# Side-chain swaps in an antibody Fv against a bacterial Immunity protein 63 domain-containing protein

The starting design is an antibody Fv that sits with loops from both its heavy chain (HC) and light chain (LC) against a bacterial Immunity protein 63 domain-containing protein.

Starting Fv: VH: EVQLVQSGAEVKKPGSSVKVSCKASGYTSTMPFMHWVRQAPGQGLEWIGEIDAYNGETKYNQKFKDRATLTVDKSTSTAYMELSSLRSEDTAVYYCARRAGGPFKYGLAVWGQGTLVTVSS VL: DIQMTQSPSSVSASVGDRVTITCKASQSISNNLAWYQQKPGKSPKLLIYKGSNLESGVPSRFSDSGSGTDFTLTISSLQPEDFATYFCQQWFSHLLTFGGGTKVEIK

Target, possibly one domain of the full protein: MNREELKQKLEELNVYPGFYSLNGELLPDRIVLNHNYDKWEVFYFDERGNRDSEKTFSSENDACNYIYRYFIRQKGI

Backbone model:
Amino acid sequence: MNREELKQKLEELNVYPGFYSLNGELLPDRIVLNHNYDKWEVFYFDERGNRDSEKTFSSENDACNYIYRYFIRQKGI
Amino acid sequence: EVQLVQSGAEVKKPGSSVKVSCKASGYTSTMPFMHWVRQAPGQGLEWIGEIDAYNGETKYNQKFKDRATLTVDKSTSTAYMELSSLRSEDTAVYYCARRAGGPFKYGLAVWGQGTLVTVSS
Amino acid sequence: DIQMTQSPSSVSASVGDRVTITCKASQSISNNLAWYQQKPGKSPKLLIYKGSNLESGVPSRFSDSGSGTDFTLTISSLQPEDFATYFCQQWFSHLLTFGGGTKVEIK
């Protein structure tokens, strides 16, 4: 799964778009997906500029699947 | 600490419009989604809508969608709610509110002080 | 729209009493419920979010139980500062809806 496919899946699940930033943009109160060299970073970016619950993946597929599973669980589906 | 500071009370005539402002203040100037909620005297809370402060996208409660307009000014960290064609039943305290504290926190943790809008002839 | 039905509309209680307030959703919302306290002339204050998560600074005498459609807010030992109106709110859908409120009054 790539970022475009992830976005489509999150929209199909009716996930609140204010919960994610899939292009590395540091937007507060969102889960951010960032591509940094050969690594894919996933973290919560808070209003004070802190990164929380950071996890790193070696592939876009693994990072995107992690985010998808994360929001399925959060929705209670 | 992030705070939401709203514009002062307003008295309006039926048929007019009102524009309430909500300025985010504190050490963080970034604007997330902003929600608007109203409360008529002695009544419950009623969600008006939300705006994504980043891209301007809005969602409205169907009851208000033809009369309410939500906007943001990123340069001043200020959100606005405009309500047109005012009636006496629009007399209420209008709140801006936002989420804070993480992706699992489904709750409006930060509220403005409220703006009383009185609609009377 | 997901309708939220709150009961009772008011309750008269004394300091030290156990108070329970119920909230019923028109469809399952899993645990996507929040509770707010509002004192006269003040903005609502978030107490509990996503079923059982206590907001920072909220006393442990406040708790939530339930899941799906039926939820209960409990104040285990009512204090003078707890006389207020309480609202539930769902955030399972993008269209937020609130319960009608429960006023907790001094007996």
């Amino acid at each position: 799964m790539n970022r475009e496919e992830l976005k489509q899946k999150l929209e199909e699940l009716n996930v609140y778009p204010g919960f994610y930033s899939l292009n590395g943009e540091l937007l507060p109160d969102r889960i951010v997906l960032n591509h940094n060299y050969d690594k894919w970073e996933v973290f919560y970016f808070d209003e004070r500029g802190n990164r929380d619950s950071e996890k790193t993946f070696s592939s876009e597929n693994d990072a995107c699947n992690y985010i998808y599973r994360y929001f399925i669980r959060q929705k209670g589906i | 600490e992030v705070q939401l500071v709203q514009s002062g009370a307003e008295v309006k005539k039926p048929g007019s419009s009102v524009k309430v402002s909500c300025k985010a203040s504190g050490y963080t100037s970034t604007m997330p989604f902003m929600h608007w909620v109203r409360q008529a005297p002695g009544q419950g809370l009623e969600w008006i809508g939300e705006i994504d402060a980043y891209n301007g996208e809005t969602k409205y409660n169907q009851k208000f969608k033809d009369r309410a307009t939500l906007t943001v000014d990123k340069s001043t960290s200020t959100a606005y709610m405009e309500l047109s064609s005012l009636r006496s039943e629009d007399t209420a305290v209008y709140y801006c509110a936002r989420r804070a504290g993480g992706p699992f926190k489904y709750g409006l943790a930060v509220w403005g002080q409220g703006t009383l809008v009185t609609v009377s002839s | 729209d997901i309708q939220m039905t709150q009961s009772p509309s008011s309750v008269s209680a004394s300091v030290g009493d156990r108070v329970t307030i119920t909230c019923k959703a028109s469809q399952s919302i899993s645990n996507n419920l929040a509770w707010y306290q509002q004192k006269p002339g003040k903005s609502p204050k978030l107490l509990i979010y996503k079923g059982s998560n206590l907001e920072s600074g909220v006393p442990s005498r406040f708790s939530d139980s339930g899941s799906g459609t039926d939820f209960t807010l409990t104040i285990s030992s009512l204090q003078p500062e707890d006389f207020a109106t309480y609202f539930c709110q769902q955030w399972f859908s993008h269209l937020l809806t609130f319960g009608g409120g429960t006023k907790v009054e001094i007996k």

Numbering is sequential along each chain rather than by an antibody scheme, and residues without an HC or LC label belong to the target. Every structure and every effect on binding here comes from computation, not experiment.

Target Tyr16 is surrounded by HC Phe33, HC His35, HC Glu50 and LC Trp91. CDR-H3 lies across a largely hydrophobic surface of Phe19, Ile31, Tyr44 and Tyr70, while HC Asp52 and HC Arg98 form salt bridges with Arg30 and Glu47, respectively. The LC also meets the target's C-terminal end, hydrogen bonding with Gln74 and Lys75. Each mutant is made from the parent sequence, meaning the best design so far.

## HC F33Y

HC Phe33, in CDR-H1, rests against Tyr16, Pro17 and Gly18 at the start of a target helix. The mutant bearing tyrosine is predicted to outperform the starting design and becomes the parent sequence. The new ring contacts Gly18, and HC Arg99 gains a hydrogen bond to that residue's backbone. The hydroxyl has no evident partner, so the benefit may come from local resettling.

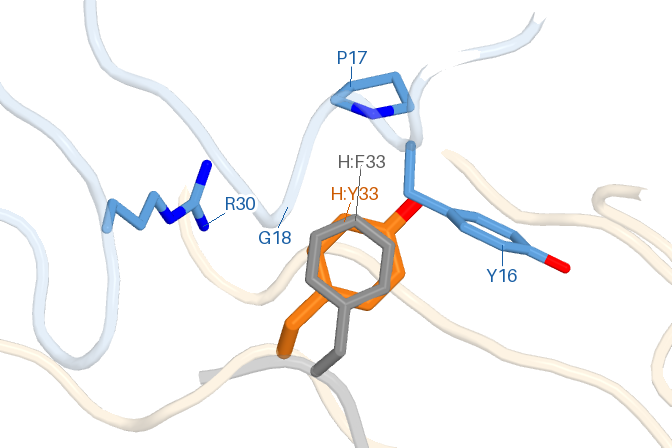
HC F33Y beside Tyr16, Pro17, Gly18 and Arg30, with the old side chain gray, the new one orange and target residues blue. Dashes in these pictures mark polar contacts in a single prediction; the text follows the consensus of the predictions, so the two can differ.

## HC F104I and HC Y106I

In CDR-H3, HC Phe104 lies against Ile31, Tyr70, Phe71 and Gln74, and HC Tyr106 against Phe19. In this model, swapping both for isoleucine appears to leave the Fv better at binding, and both are carried forward. The isoleucines only graze the target, but hydrogen bonds appear from HC Glu50 to Tyr16, HC Tyr54 to Glu25 and the HC Pro103 backbone to Gln74. Smaller side chains may let the Fv seat better, though neither swap can be credited alone.

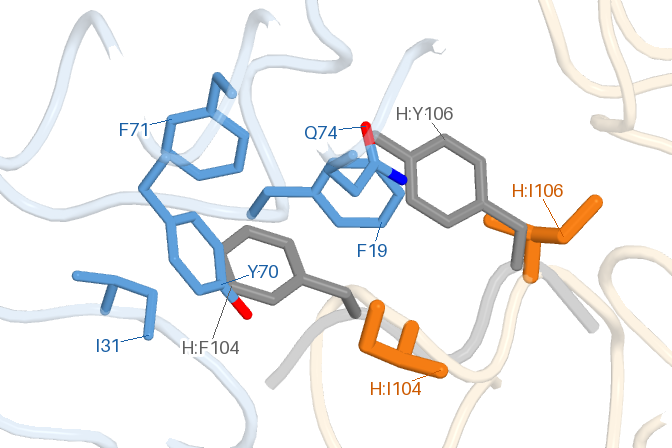
HC F104I and HC Y106I with Phe19, Ile31, Tyr70, Phe71 and Gln74.

## LC W91I

LC Trp91, in CDR-L3, leans on Tyr16. Built from the parent sequence, the isoleucine mutant is predicted to be much the weaker binder and is dropped. It cannot be placed reliably on the target. Plausibly a short, branched side chain cannot replace an aromatic face against Tyr16.

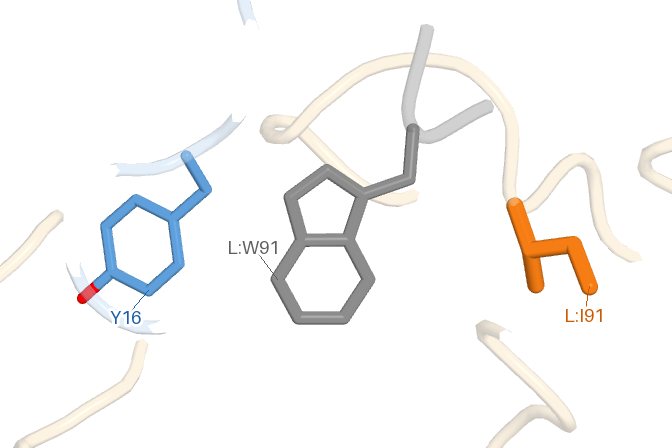
LC W91I beside target Tyr16.

## LC K50S

LC Lys50, in CDR-L2, lies along Gln74 and hydrogen bonds to its backbone. With serine here, computed binding worsens sharply, so lysine stays. Serine makes no lasting target contact, and the hydrogen bonds from HC Pro103 to Gln74 and LC Asn32 to Kas75's backbone go too. Lysine's reach probably helps hold the end of this helix.

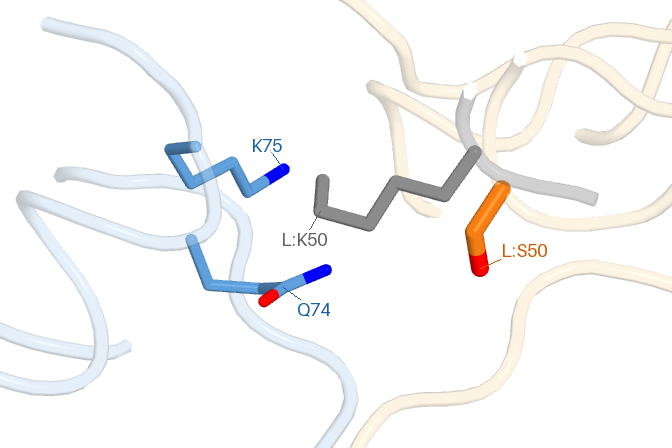
LC K50S with target Gln74 and Lys75.

## HC M31R and LC H94Y

HC Met31, in CDR-H1, just brushes Pro28, while LC His94, in CDR-L3, contacts Asn14. When they become arginine and tyrosine, predicted binding gets far worse, and neither is kept. The arginine forms salt bridges with Asp29 and Glu47, whereas the tyrosine only skims Asn14, Tyr16 and Pro17. A looser fit there may outweigh the new charge pairing, but either swap could be responsible.

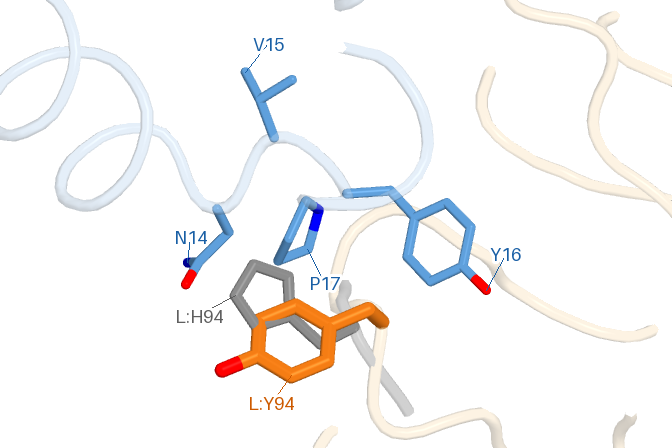
LC H94Y with target Asn14, Val15, Tyr16 and Pro17.

## HC R99N and LC W91L

HC Arg99, in CDR-H3, lies on Phe19 and hydrogen bonds to the Asp29 backbone, and LC Trp91 flanks Tyr16. The mutant bearing asparagine and leucine is predicted to fall far short of the parent sequence, which stands. No dependable binding geometry emerges. Lost reach, the lost aromatic ring or both could account for this.

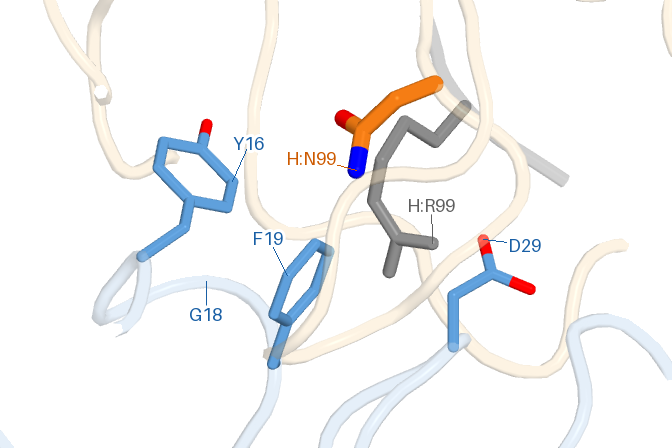
HC R99N, overlaid on the parent's pose, with Tyr16, Gly18, Phe19 and Asp29.

## HC G101L and HC P103Y

In CDR-H3, the HC Gly101 backbone hydrogen bonds to Tyr44. HC Pro103 nestles among Phe19, Ile31, Tyr44, Tyr70 and Phe71, its backbone bonded to Gln74. As modelled, leucine and tyrosine here leave the Fv far worse at binding, and both are discarded. The mutant's placement is uncertain, but the added bulk and altered backbone flexibility may distort the loop.

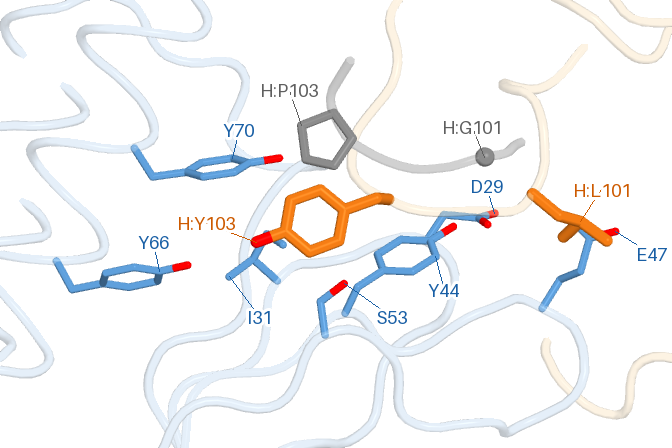
HC G101L and HC P103Y, overlaid on the parent's pose, near Asp29, Ile31, Tyr44, Glu47 and Tyr70.

## HC Y33F and HC G101Y

HC Tyr33 now touches Tyr16, Gly18 and Arg30, and HC Gly101 has its backbone bond to Tyr44. The mutant with phenylalanine and tyrosine, respectively, is predicted to be by far the weaker binder and is set aside. The phenylalanine keeps Tyr16 and Gly18 but loses Arg30, while HC Tyr101 trades the Tyr44 bond for packing against Asp29 and Glu47. Replacing the glycine is again suspect, though this mutant also undoes an earlier gain.

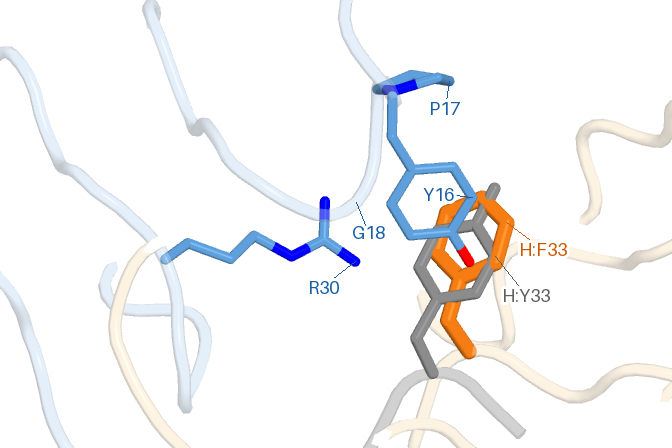
HC Y33F with target Tyr16, Pro17, Gly18 and Arg30.

## HC Y54L

HC Tyr54, in CDR-H2, covers Glu25 and Leu27 in a target loop and hydrogen bonds to Glu25. With leucine, modelled binding worsens greatly, so tyrosine remains. Leucine touches the same residues but cannot make the hydrogen bond, which suggests this partly charged patch prefers the hydroxyl, the flat ring or both.

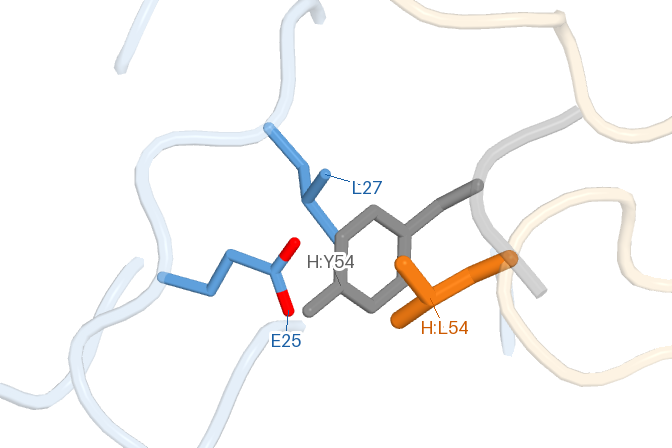
HC Y54L against target Glu25 and Leu27.

## HC Y33I

This swap puts isoleucine in place of the HC Tyr33 ring that meets Tyr16, Gly18 and Arg30. Predicted binding gets far better, and the mutant becomes the parent sequence. Isoleucine retains Gly18 and Arg30 but releases Tyr16, which also loses its hydrogen bond with HC His35. A compact side chain might relieve crowding, but the contacts do not explain so large a gain.

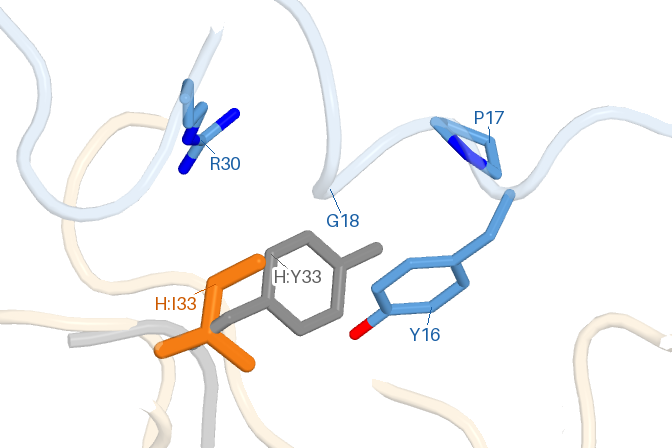
HC Y33I with target Tyr16, Pro17, Gly18 and Arg30.

## HC R99K

HC Arg99 contacts Phe19 and Asp29 and hydrogen bonds to the Asp29 backbone. The Fv bearing lysine is predicted to underperform the parent sequence by a wide margin and is not kept. Lysine still touches Phe19 and forms a salt bridge with Asp29, but the backbone bond is gone. Charge alone seems insufficient, pointing to the shape and hydrogen bonding of arginine's guanidinium group.

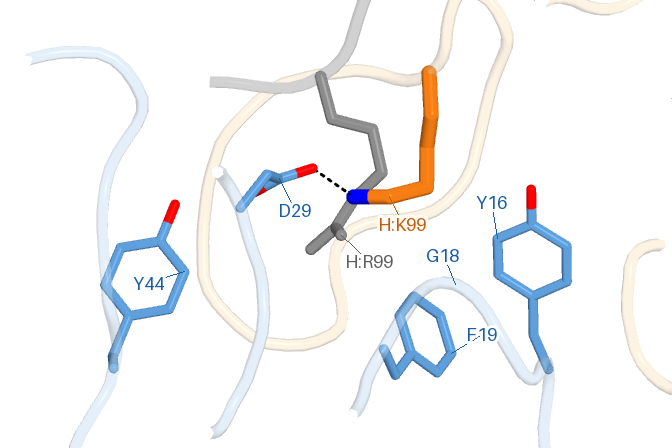
HC R99K among target Tyr16, Gly18, Phe19, Asp29 and Tyr44.

## LC N32I

LC Asn32, in CDR-L1, hydrogen bonds to the Lys75 backbone. In this model, isoleucine appears to leave the Fv worse at binding, so asparagine stays. Isoleucine hardly reaches Lys75, and the backbone bonds from LC Phe92 to Lys75 and HC Pro103 to Gln74 disappear. The amide probably supports this polar network, and new bonds elsewhere apparently do not compensate.

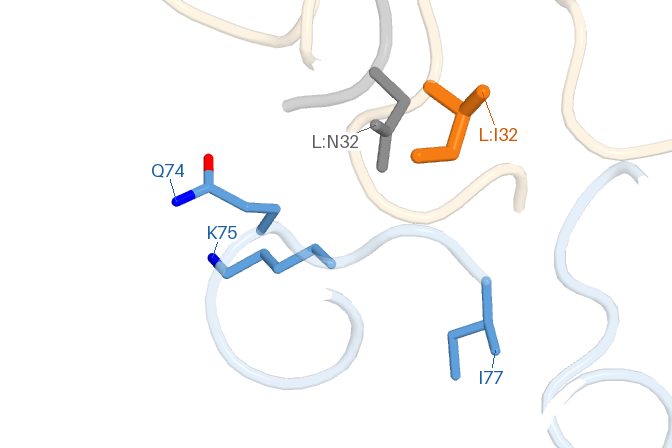
LC N32I with target Gln74, Lys75 and Ile77.

## HC I33T and LC H94F

HC Ile33 touches Gly18 and Arg30. LC His94 now lies against Asn14, Tyr16 and Pro17, hydrogen bonding to Asn14 and the Val15 backbone. The mutant with threonine and phenylalanine is computed to be a much weaker binder and is dropped. Threonine hydrogen bonds to Arg30 but loses the packing, while phenylalanine packs without histidine's hydrogen bonds. Either exchange could be costly.

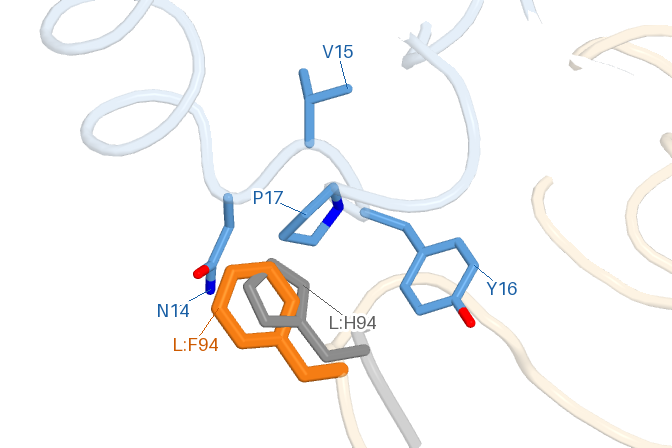
LC H94F with target Asn14, Val15, Tyr16 and Pro17.

## HC P103F

In the current parent, HC Pro103 rests on Tyr44 and bonds through its backbone to Gln74. With phenylalanine, predicted binding holds about level, and the parent sequence is retained. The backbone at this position now bonds to Tyr44, HC Gly102 loses its own bond there, and HC Ile104 gains Phe19 and Ile31. The loop seems to exchange one set of contacts for a comparable one.

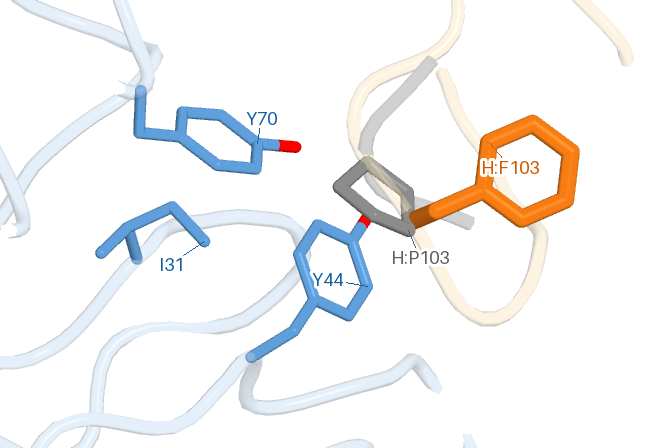
HC P103F with target Ile31, Tyr44 and Tyr70.

## LC W91F

Here phenylalanine replaces LC Trp91 beside Tyr16. Modelled binding stays about where it was, and tryptophan is kept. The smaller ring touches both Tyr16 and Phe19. Alongside the isoleucine mutant and the leucine-containing pair, this suggests that an aromatic face matters more than the indole itself.

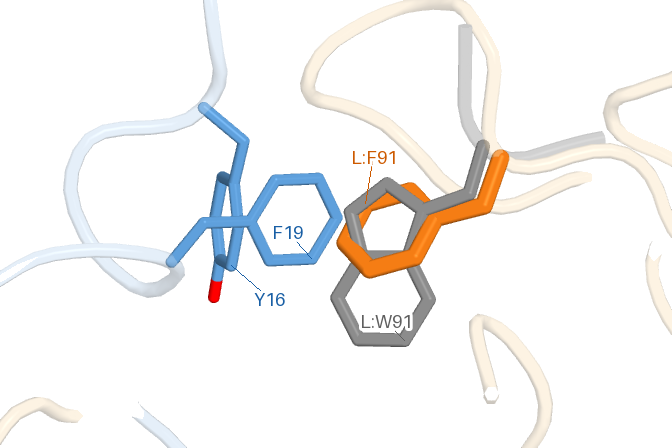
LC W91F with target Tyr16 and Phe19.

## HC I33V and HC R99F

HC Ile33 sits against Gly18 and Arg30, and HC Arg99 spans Phe19 and Asp29. The mutant bearing valine and phenylalanine is predicted to perform far below the parent sequence and is discarded. Valine shifts to Tyr16, while phenylalanine only brushes Asp29, with no backbone bond. Given the lysine result, losing arginine is the likelier cause, although valine may contribute.

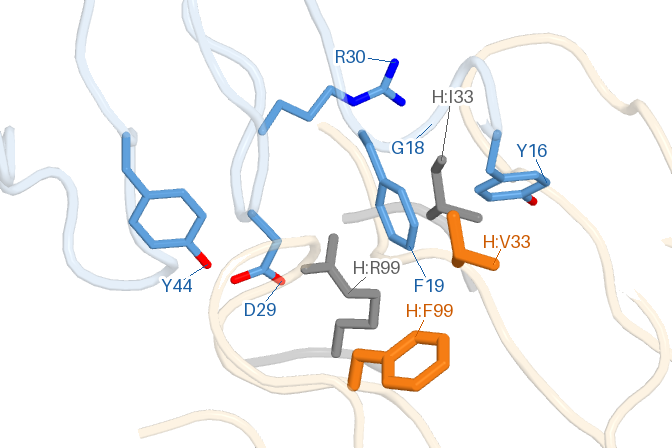
HC I33V and HC R99F with Tyr16, Gly18, Phe19, Asp29, Arg30 and Tyr44.

## HC E50W and HC I106D

HC Glu50, in CDR-H2, touches and hydrogen bonds to Tyr16, and HC Ile106 now rests on Phe19. In the model, tryptophan and aspartate leave the Fv far worse at binding, and neither is adopted. Tryptophan meets Tyr16 and Pro17 without the hydrogen bond, and aspartate scarcely touches Phe19. The missing bond and a charge beside a hydrophobic ring are both plausible penalties.

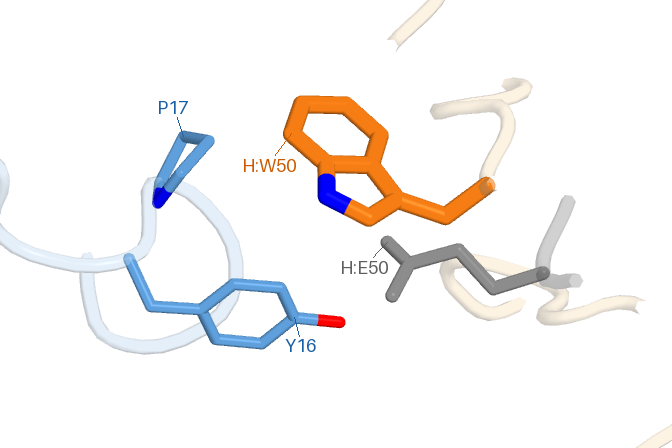
HC E50W beside target Tyr16 and Pro17.

## The resulting design and what the target wants

The best design is the HC Y33I mutant, which differs from the start by HC F33I, HC F104I and HC Y106I. It is predicted to bind far better than the starting Fv, with a confidently modelled interface.

Final Fv: VH: EVQLVQSGAEVKKPGSSVKVSCKASGYTSTMPIMHWVRQAPGQGLEWIGEIDAYNGETKYNQKFKDRATLTVDKSTSTAYMELSSLRSEDTAVYYCARRAGGPIKIGLAVWGQGTLVTVSS VL: DIQMTQSPSSVSASVGDRVTITCKASQSISNNLAWYQQKPGKSPKLLIYKGSNLESGVPSRFSDSGSGTDFTLTISSLQPEDFATYFCQQWFSHLLTFGGGTKVEIK

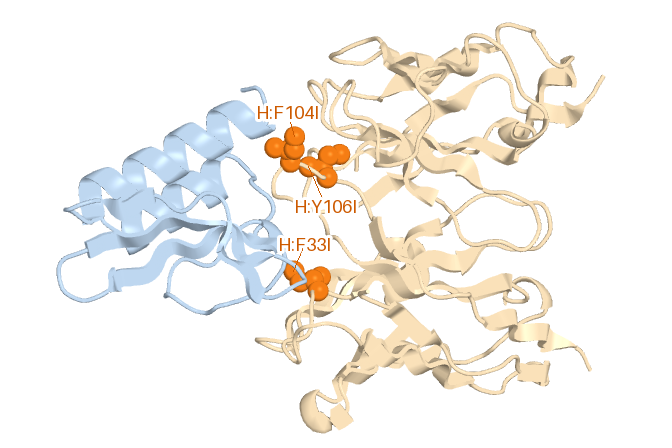
The whole final complex, with the target pale blue, the Fv pale orange and side chains that differ from the start as orange spheres.

Around Tyr16, the predictions favor an aromatic ring at LC 91, with a compact, hydrophobic isoleucine at HC 33 against Gly18 and Arg30. They also favor keeping the hydrogen-bonding HC Glu50 and LC His94, though that evidence comes only from paired swaps. Along the stretch from Glu25 to Asp29, they favor tyrosine at HC 54 and specifically arginine at HC 99. At the C-terminal end, they favor polar side chains that reach the target's backbone, as LC Lys50 and LC Asn32 do.

Over the hydrophobic surface, the predictions prefer isoleucines at HC 104 and HC 106, taken together, to the original aromatics. HC 103 accepts proline or phenylalanine, while paired swaps argue tentatively against bulk at HC 101 or a negative charge at HC 106. Above all, the predictions discourage trading a side-chain hydrogen bond for hydrophobic contact alone, or assuming that a new salt bridge will repay what a swap removes.